User: I have a 77-residue minibinder against a Ycf48/Hcf136-like domain-containing protein from an Ignavibacteriales bacterium.

Target: MLNPAQPWTSTYYASVFSPTGDSVVSVGGFGLIQSRLGANATPTAHTTLTKPGTWYDIWSSAPDEVVIAVGAPTVGGVQDQVARSTNGGATWALIPMPAYSTATFWSIDMVSATNGFISGTNSAIYKTTNAGASWDSVAATGLPTGATFRKIDFVDANVGWVFASAPSTLANFIYKTTDGGATWTAQSHGISAASAGQVYGASMLDANKGMLVTWDPMPYSTIDGGTTWRRDTTIDNFSGFL

Starting design: SLLMEELKEFEEEFIKKLKEAKKKGKKGRKIIKEELDPELFPWRKTLLKIKKKNKKLFEEGWKILKKLRVAFDKEFN

A model of the two together, with the target as the first chain:
């Protein structure tokens, strides 16, 4: 998989840029974290983390002071799925997760500089209120058990979505909250059983419009804030959605 | 900015690959669908992260992705 911010290194999966677009931090496989702190800076690989896993997603504050990477635990390991920097990606420390966390984290979304969520395997959803310095599991209702939440995406502190990629036996793959993750409601979708449980990516552009992509790469979209989702092949001219 | 420089370099390479794939007929259509279309998704993810930090920069970058989607759809459809 190519990393668009770092196209020469096919092992990077996610990147964040500074607000000016002049600094970037990228993460990927083999425990790789790389920073380029300034438009003319030489990239620096960060090797201070001792447990190389795969990093799947990254977030940074504005201005870039706090950077948070999330990913898979090492084989047989726990408590090494989250790394955090407090100096713009120059140095990193692992953040221990609550007991029983063997989850792979696929997605991080911060709704403010201090509050945010991560999601992953085993129906994991964790919340921070201290800019990722610690995380607590979310006591949520309305979500399936045993699911992989490939993407979590909030448009504000109250309204957000999770998109499930597994298992394929799930009746519903898209869940919406309007109360900050305390309760979740399944959303209608037209995803076929053959494509079910294989969401590869999803994003909400705003509170009304969003898109997801499955393995059979026809996009599914919403224009009503996730109340309904539909396979859209021609009618709405999704040139603004990728 | 570094973001815009990287995205413009990606745009040039993507268009080059699209033209080269077009020349390969049936094999080229497979390359377009299976290799080039997925290259747009990581950039979408990256640009959506900047949207909350700098809407103007997001809009500038998003314009390039829209142009690439149009070019891709023209060759695939």
């Amino acid at each position: 998989m190519l990393n668009p911010a770092q196209p020469w290194t096919s092992t990077y999966y996610a990147s964040v840029f500074s607000p000016t677009g002049d600094s970037v931090v990228s993460v990927g496989g083999f425990g790789l974290i790389q920073s380029r702190l300034g438009a003319n800076a030489t990239p620096t690989a960060h090797t201070t983390l001792t447990k190389p896993g795969t990093w799947y997603d990254i977030w940074s504050s504005a201005p870039d002071e706090v950077v948070i990477a999330v990913g898979a635990p090492t084989v047989g390991g726990v408590q090494d799925q989250v790394a955090r920097s407090t100096n713009g990606g120059a140095t990193w420390a692992l953040i221990p997760m609550p007991a029983y966390s063997t989850a792979t984290f696929w997605s991080i979304d911060m709704v403010s500089a201090t509050n945010g969520f991560i999601s992953g395997t085993n129906s994991a959803i964790y919340k921070t209120t201290n800019a990722g310095a610690s995380w607590d599991s979310v006591a949520a209702t309305g979500l399936p058990t045993g699911a992989t939440f490939r993407k979590i995406d909030f448009v504000d502190a109250n309204v957000g979505w999770v998109f499930a990629s597994a298992p394929s036996t799930l009746a519903n793959f898209i869940y919406k909250t309007t109360d900050g993750g305390a309760t979740w409601t399944a959303q209608s979708h037209g995803i076929s059983a053959a494509s079910a449980g294989q969401v590869y990516g999803a994003s909400m552009l705003d509170a009304n419009k969003g898109m997801l992509v499955t393995w059979d790469p026809m996009p599914y979209s919403t224009i009503d804030g996730g109340t309904t989702w539909r396979r859209d092949t021609t009618i709405d001219n999704f040139s603004g959605f990728l | 900015s570094l973001l815009m420089e990287e995205l413009k370099e990606f745009e040039e390479e993507f268009i080059k690959k699209l033209k080269e794939a077009k020349k390969k007929g049936k094999k080229g259509r497979k390359i377009i669908k299976e290799e080039l279309d997925p290259e747009l998704f990581p950039w979408r993810k990256t640009l959506l992260k900047i949207k909350k930090k700098n809407k103007k920069l997001f809009e500038e970058g998003w314009k390039i992705l829209k142009k690439l989607r149009v070019a891709f759809d023209k060759e695939f459809n």

How does it sit?

Expert: Nothing here is measured; the structures and all effects on binding come from a model. The binder has three helices. At the start of the first, L2 and L3 form backbone hydrogen bonds with target G21. The second supplies much of the interface: K45 and K49 pair with target D57, and K53 with target D64. Just beyond it, N54 hydrogen-bonds to the backbone of target P19. The third helix rests on target L205 and L242.

User: What does I31K/P42I/D73I do to the binder's affinity for the target?

Expert: It raises predicted affinity, so this becomes the running best. In the second helix, P42 only grazes target P4, whereas isoleucine lies against N3, P4 and A5. In the third, I73 reaches target M218, I235 and F238, where aspartate had no lasting contact. Position 31 stays off the interface. Removing a helix proline and covering a hydrophobic patch could both help, but the step doesn't separate them.

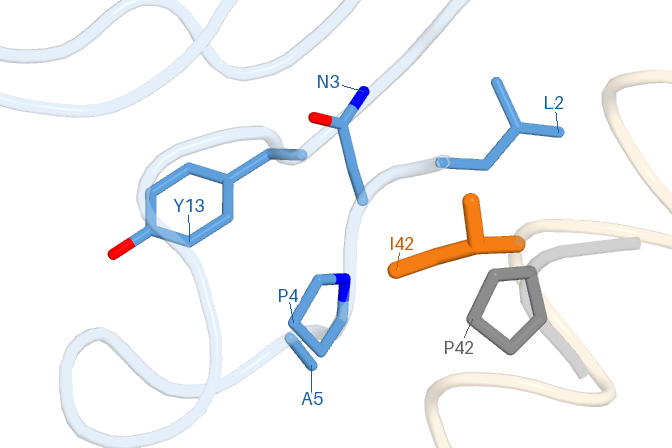
P42I near target N3, P4 and A5, with the old side chain gray, the new one orange and target residues blue. Here and below, any dashes link polar atoms that lie close in one sampled model; only those that persist from model to model count as bonds in the text.

User: Hypothetically, would K49F/L57I/N77Y make that design worse at binding or better?

Expert: Much worse, by prediction, and it is dropped. F49 touches target V16, W59 and S60, but cannot keep lysine's salt bridge to D57 or hydrogen bond to the I58 backbone. Binder I57 meets target T20, the terminal Y77 trades target M218 for P217, P219 and T233, and the pose shifts. Losing the lysine is a plausible cause, though not isolated.

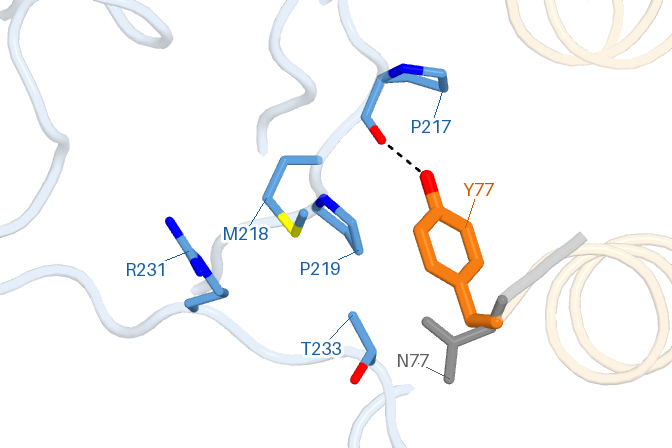
N77Y beside target P217, M218, P219 and T233.

User: Does D37M weaken or strengthen binding?

Expert: Neither; predicted binding is steady, and the running best stays. This second-helix aspartate hydrogen-bonds to target Y200, while methionine nestles against Y200, T214 and W215. Nonpolar contact with the rings seems to offset the lost bond.

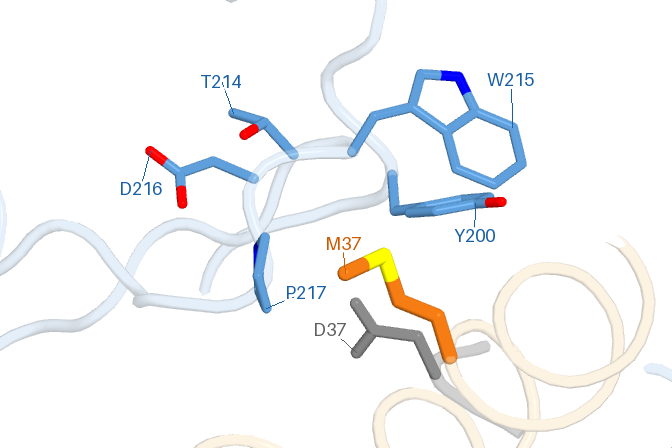
D37M beside target Y200, T214 and W215.

User: Will K53R/L57F/K66R let the binder engage the target more strongly?

Expert: No, far less strongly in the model, so it is set aside. Arginine at 53 keeps the charge and the bond to the target F17 backbone, yet loses the D64 salt bridge and the bonds to S60. In the third helix, F57 leans on target T20 and G21, and R66 lets go of target L242. The pocket around binder 53 may need lysine's shape as well as its charge.

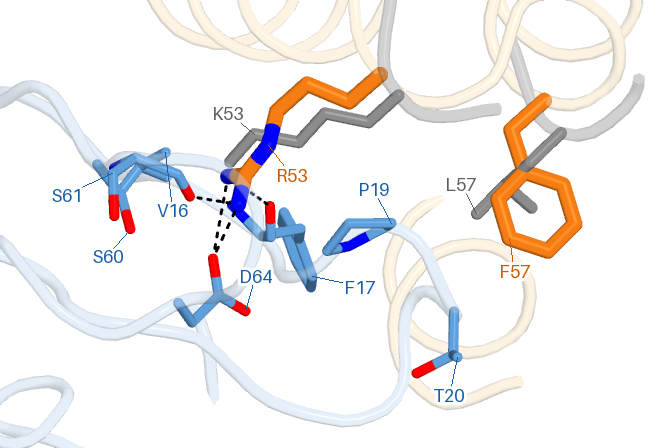
K53R and L57F with target F17, P19, T20, S60 and D64.

User: How does L3P/K49H/N54D affect affinity?

Expert: Predicted affinity falls sharply, and the swaps are discarded. The model finds no reliable placement, so the new contacts are unknown. The original residues bond to the backbone at target G21, I58 and P19, respectively. Proline lacks a backbone NH, histidine is shorter than lysine and mostly neutral, and aspartate lacks asparagine's donor group, so any of them could contribute.

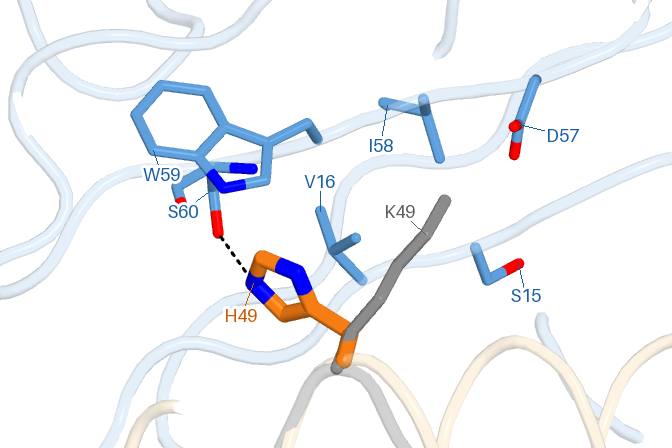
K49H with target V16, D57 and I58.

User: Would I73M make it a worse binder or a better one?

Expert: Neither, by prediction, so isoleucine stays. Methionine keeps target M218 and exchanges I235 and F238 for P219. That patch appears to accept either hydrophobic shape.

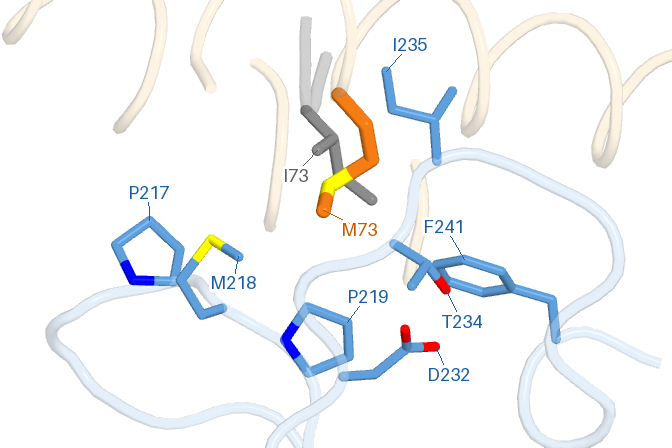
I73M near target M218, P219 and I235.

User: Does L2K weaken or strengthen the interaction?

Expert: Computed binding holds steady, and leucine is kept. Lysine loses the backbone bond with target G21 and the contact with V24, but still bonds to D22 and lies along R36. Its long carbon stem may partly stand in for leucine.

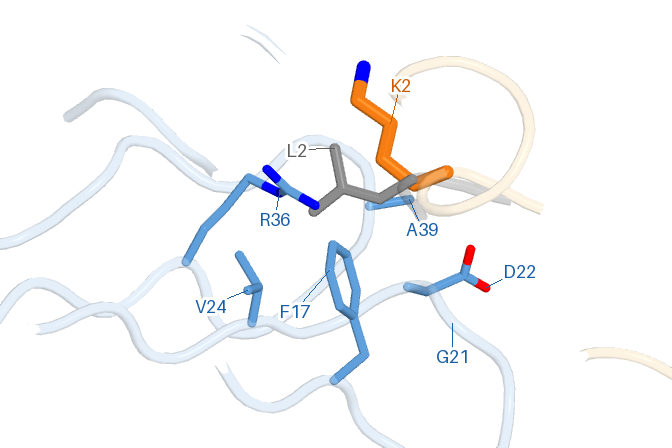
L2K with target G21, D22, V24 and R36.

User: Will L2I/K53E/R69K give a stronger hold?

Expert: No, the predicted hold is far weaker, and the running best stands. Binder I2 keeps most of leucine's contacts, and third-helix position 69 moves from target F238 to I235. E53 loses lysine's hydrogen bonds and salt bridge, retaining only contact with target P19, and the pose shifts. An acid near target D64 is the likeliest culprit, although the other swaps may contribute.

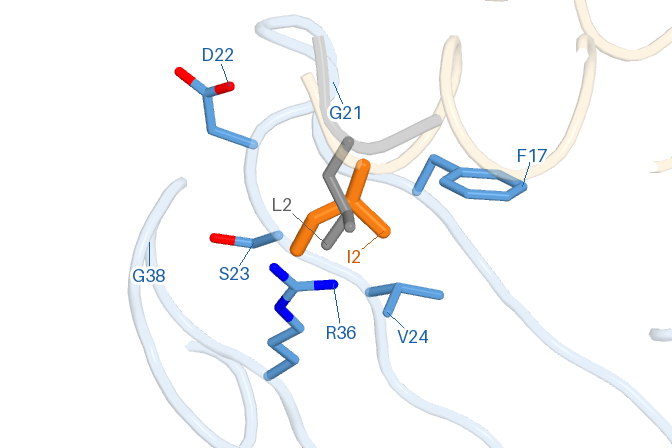
L2I with target G21, D22, V24 and R36.

User: What does E34K/P38E/F41E do to affinity?

Expert: Nothing meaningful in the prediction, so it isn't adopted. All three sit in the second helix. Position 34 still touches target W215, and 38 keeps Y200 while trading A5 for W215. E41 retains phenylalanine's contact with target G201 and V213, adds Y200 and hydrogen-bonds to the A202 backbone. An aromatic ring seems dispensable there.

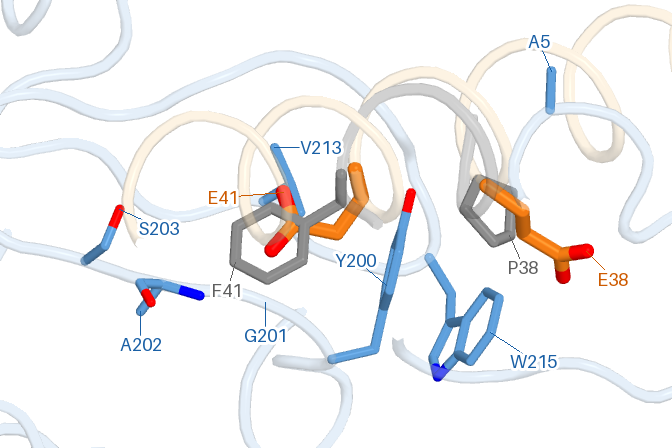
F41E and P38E with target Y200, G201, A202, V213 and W215.

User: Would K33Y/F41N/K49T make binding worse or better?

Expert: Far worse, as modelled, and it is rejected. Y33 stays on target P217 but loses lysine's bond to the W215 backbone. N41 only brushes target Y200, and T49 has no lasting contact, giving up D57 and I58. Both may be too short to reach their partners, though neither swap is isolated.

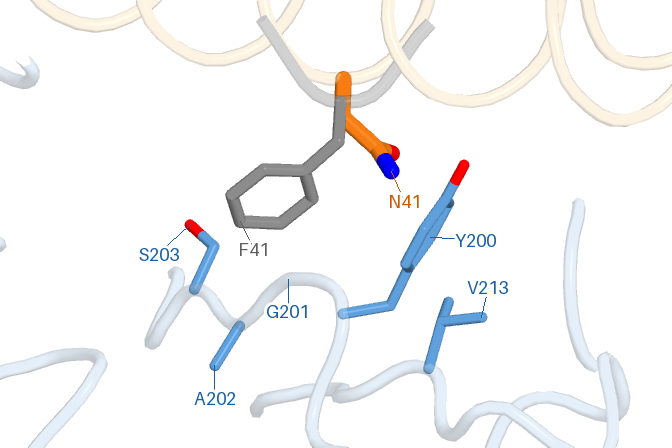
F41N near target Y200, G201, A202 and V213.

User: Does F72R weaken or strengthen binding?

Expert: Neither is predicted, and phenylalanine remains. Both side chains rest on target P217 from the third helix, suggesting that arginine's stem can cover the proline about as well as a ring.

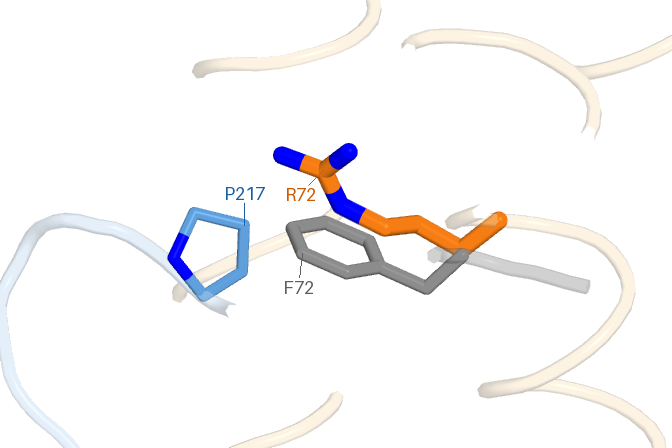
F72R beside target P217.

User: Will N54Q let it engage more strongly?

Expert: No, much less strongly by prediction, so asparagine stays. Glutamine still touches target P19 but loses the hydrogen bond to its backbone. With only this swap made, the likely lesson is geometric: one extra methylene puts the same amide out of position.

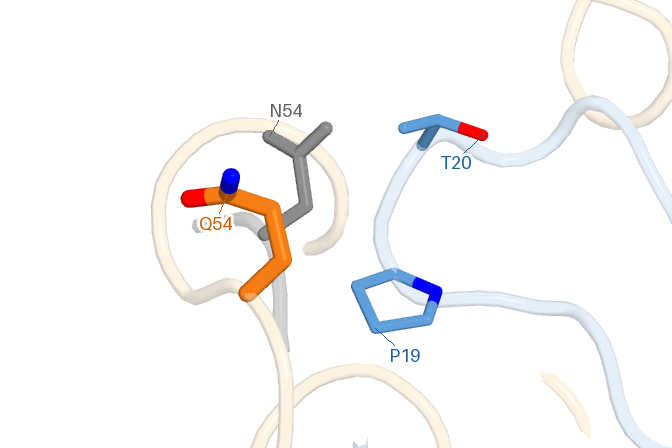
N54Q beside target P19 and T20.

User: What happens to affinity with E35D/K53I/L57F?

Expert: Predicted affinity drops, and these swaps are left behind. Binder 35 stays off the interface, and F57 again meets target T20 and G21. I53 keeps the nonpolar contact with target P19 and A62 but cannot bond to F17, S60 or D64. That suggests lysine's charged tip matters, though L57F could share the blame.

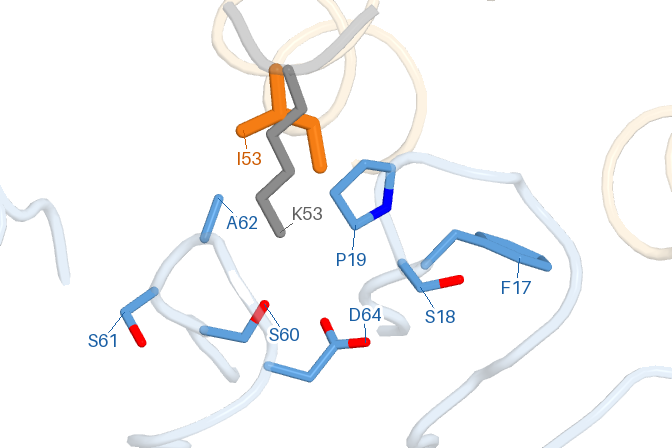
K53I with target F17, P19, S60, A62 and D64.

User: Would K45Q make this binder worse or better?

Expert: Better, the model predicts, making it the new running best. Position 45 gives up its salt bridge with target D57 and hydrogen-bonds to S203 instead, while neighboring binder R44 gains a bond to the S203 backbone. Binder K49 also pairs with D57, so another positive charge may be worth less than a neutral link across to S203.

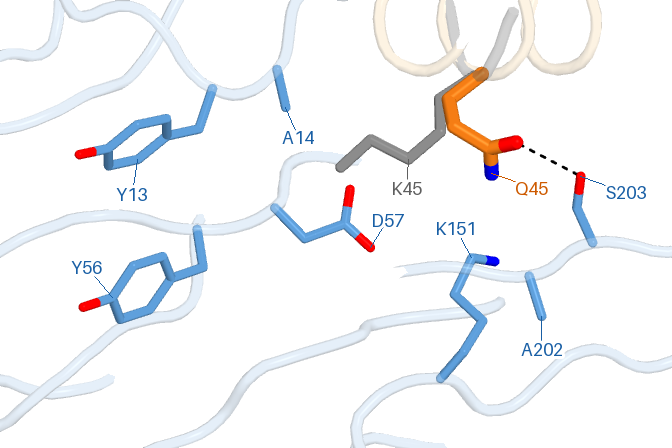
K45Q with target D57, A202 and S203.

User: Does S1Y/I42M/R69V weaken or strengthen that design's binding?

Expert: It greatly weakens predicted binding and isn't kept. Y1 only skims target G21, which serine sat against, while M42 touches target Y13 as isoleucine does in the running best. V69 trades arginine's contacts with target P219 and F241 for F238, and binder R44 loses its bond to the S203 backbone. These changes don't single out a cause.

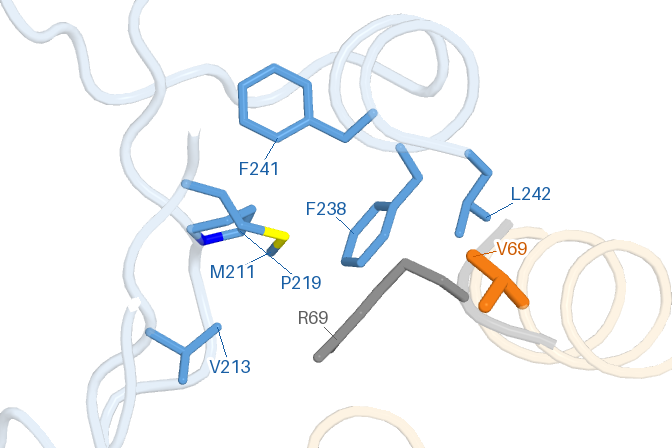
R69V near target P219, F238 and F241.

User: Will I42F strengthen its hold?

Expert: No, the computed hold is about as strong, so isoleucine stays. Phenylalanine keeps target Y13 and adds A14. There seems to be room for more bulk, but little reward.

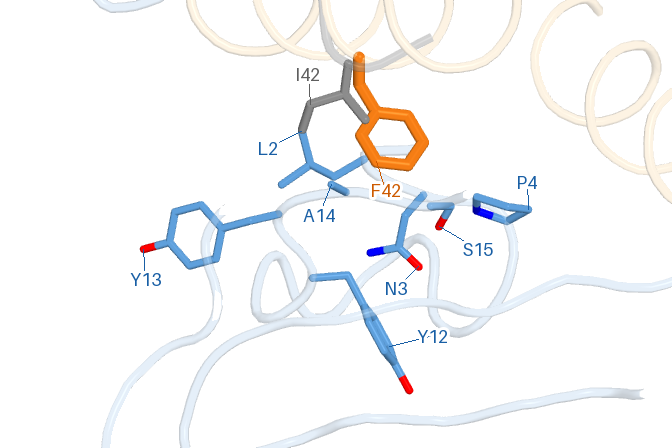
I42F beside target Y13 and A14.

User: What does L2M do to affinity?

Expert: It lowers predicted affinity, so leucine stays. Methionine preserves the contacts with target F17, G21, D22 and R36 and adds V24 and A39. Farther away, binder R69 and F72 lose target P219 and M218. The local contacts don't explain the drop, especially since lysine was tolerated here.

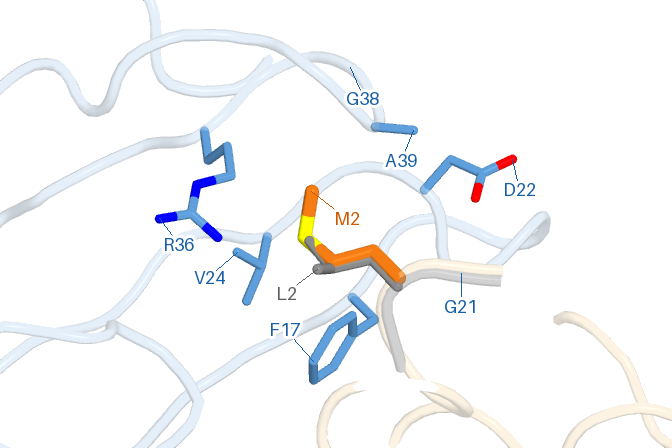
L2M with target F17, D22, V24, R36 and A39.

User: Would D37M/F41E/K51R make binding worse or better?

Expert: Better, by prediction, and it becomes the running best. M37 lies against target W215 and bonds to Y200 through its own backbone. E41 gives up phenylalanine's contacts with target A202 and M211 but covers Y200, G201 and V213. R51 keeps lysine's bond to the target L205 backbone. Binder Q45 now bonds to the target A202 backbone, and binder K33 moves away from the like charge of target R231. Before K45Q, D37M made no difference alone, nor did a set containing F41E, so the gain may depend on the combination; no single swap earns the credit.

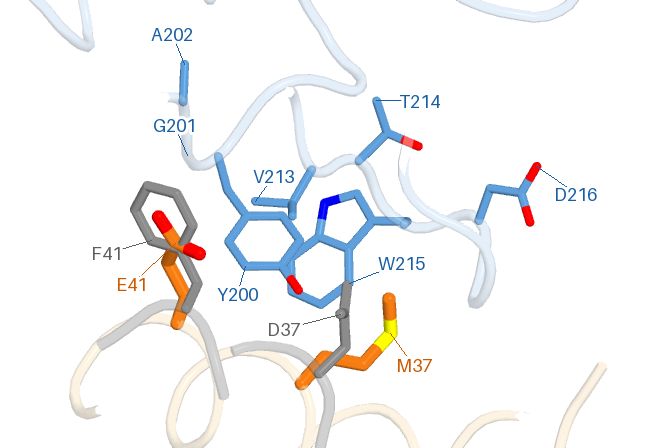
F41E and D37M with target Y200, G201, V213 and W215.

User: Which design is best overall, and what does this target want?

Expert: The best carries I31K/D37M/F41E/P42I/K45Q/K51R/D73I. It is predicted to bind far better than the start, with a confidently modelled interface.

Final design: SLLMEELKEFEEEFIKKLKEAKKKGKKGRKKIKEELMPELEIWRQTLLKIRKKNKKLFEEGWKILKKLRVAFIKEFN

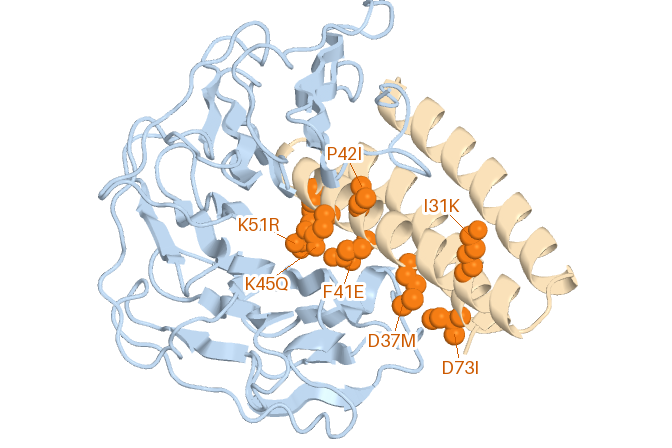
The final complex, with the target pale blue, the binder pale orange and side chains that differ from the start as orange spheres.

The predictions favor precise polar anchors: binder K49 at target D57 and I58, K53 at target F17, S60 and D64, and N54 at the target P19 backbone. Every step altering one of them fares worse, though only N54 is changed alone. Binder L2 and L3 pair with target G21 through their backbones, and position 45 does better as glutamine near target A202 and S203 than as lysine.

Around those anchors, the predictions favor nonpolar cover with some freedom of shape: isoleucine or phenylalanine at binder 42 against target Y13, and isoleucine or methionine at 73 against target M218. Binder 37 accepts aspartate or methionine near target Y200, and 41 accepts phenylalanine or glutamate over target G201 and V213.

They argue against glutamine at 54, methionine at 2 and, less certainly, an acid at 53 or short side chains at 41 and 49. Avoid assuming that a similar side chain is a safe substitute, or that added contacts improve predicted binding.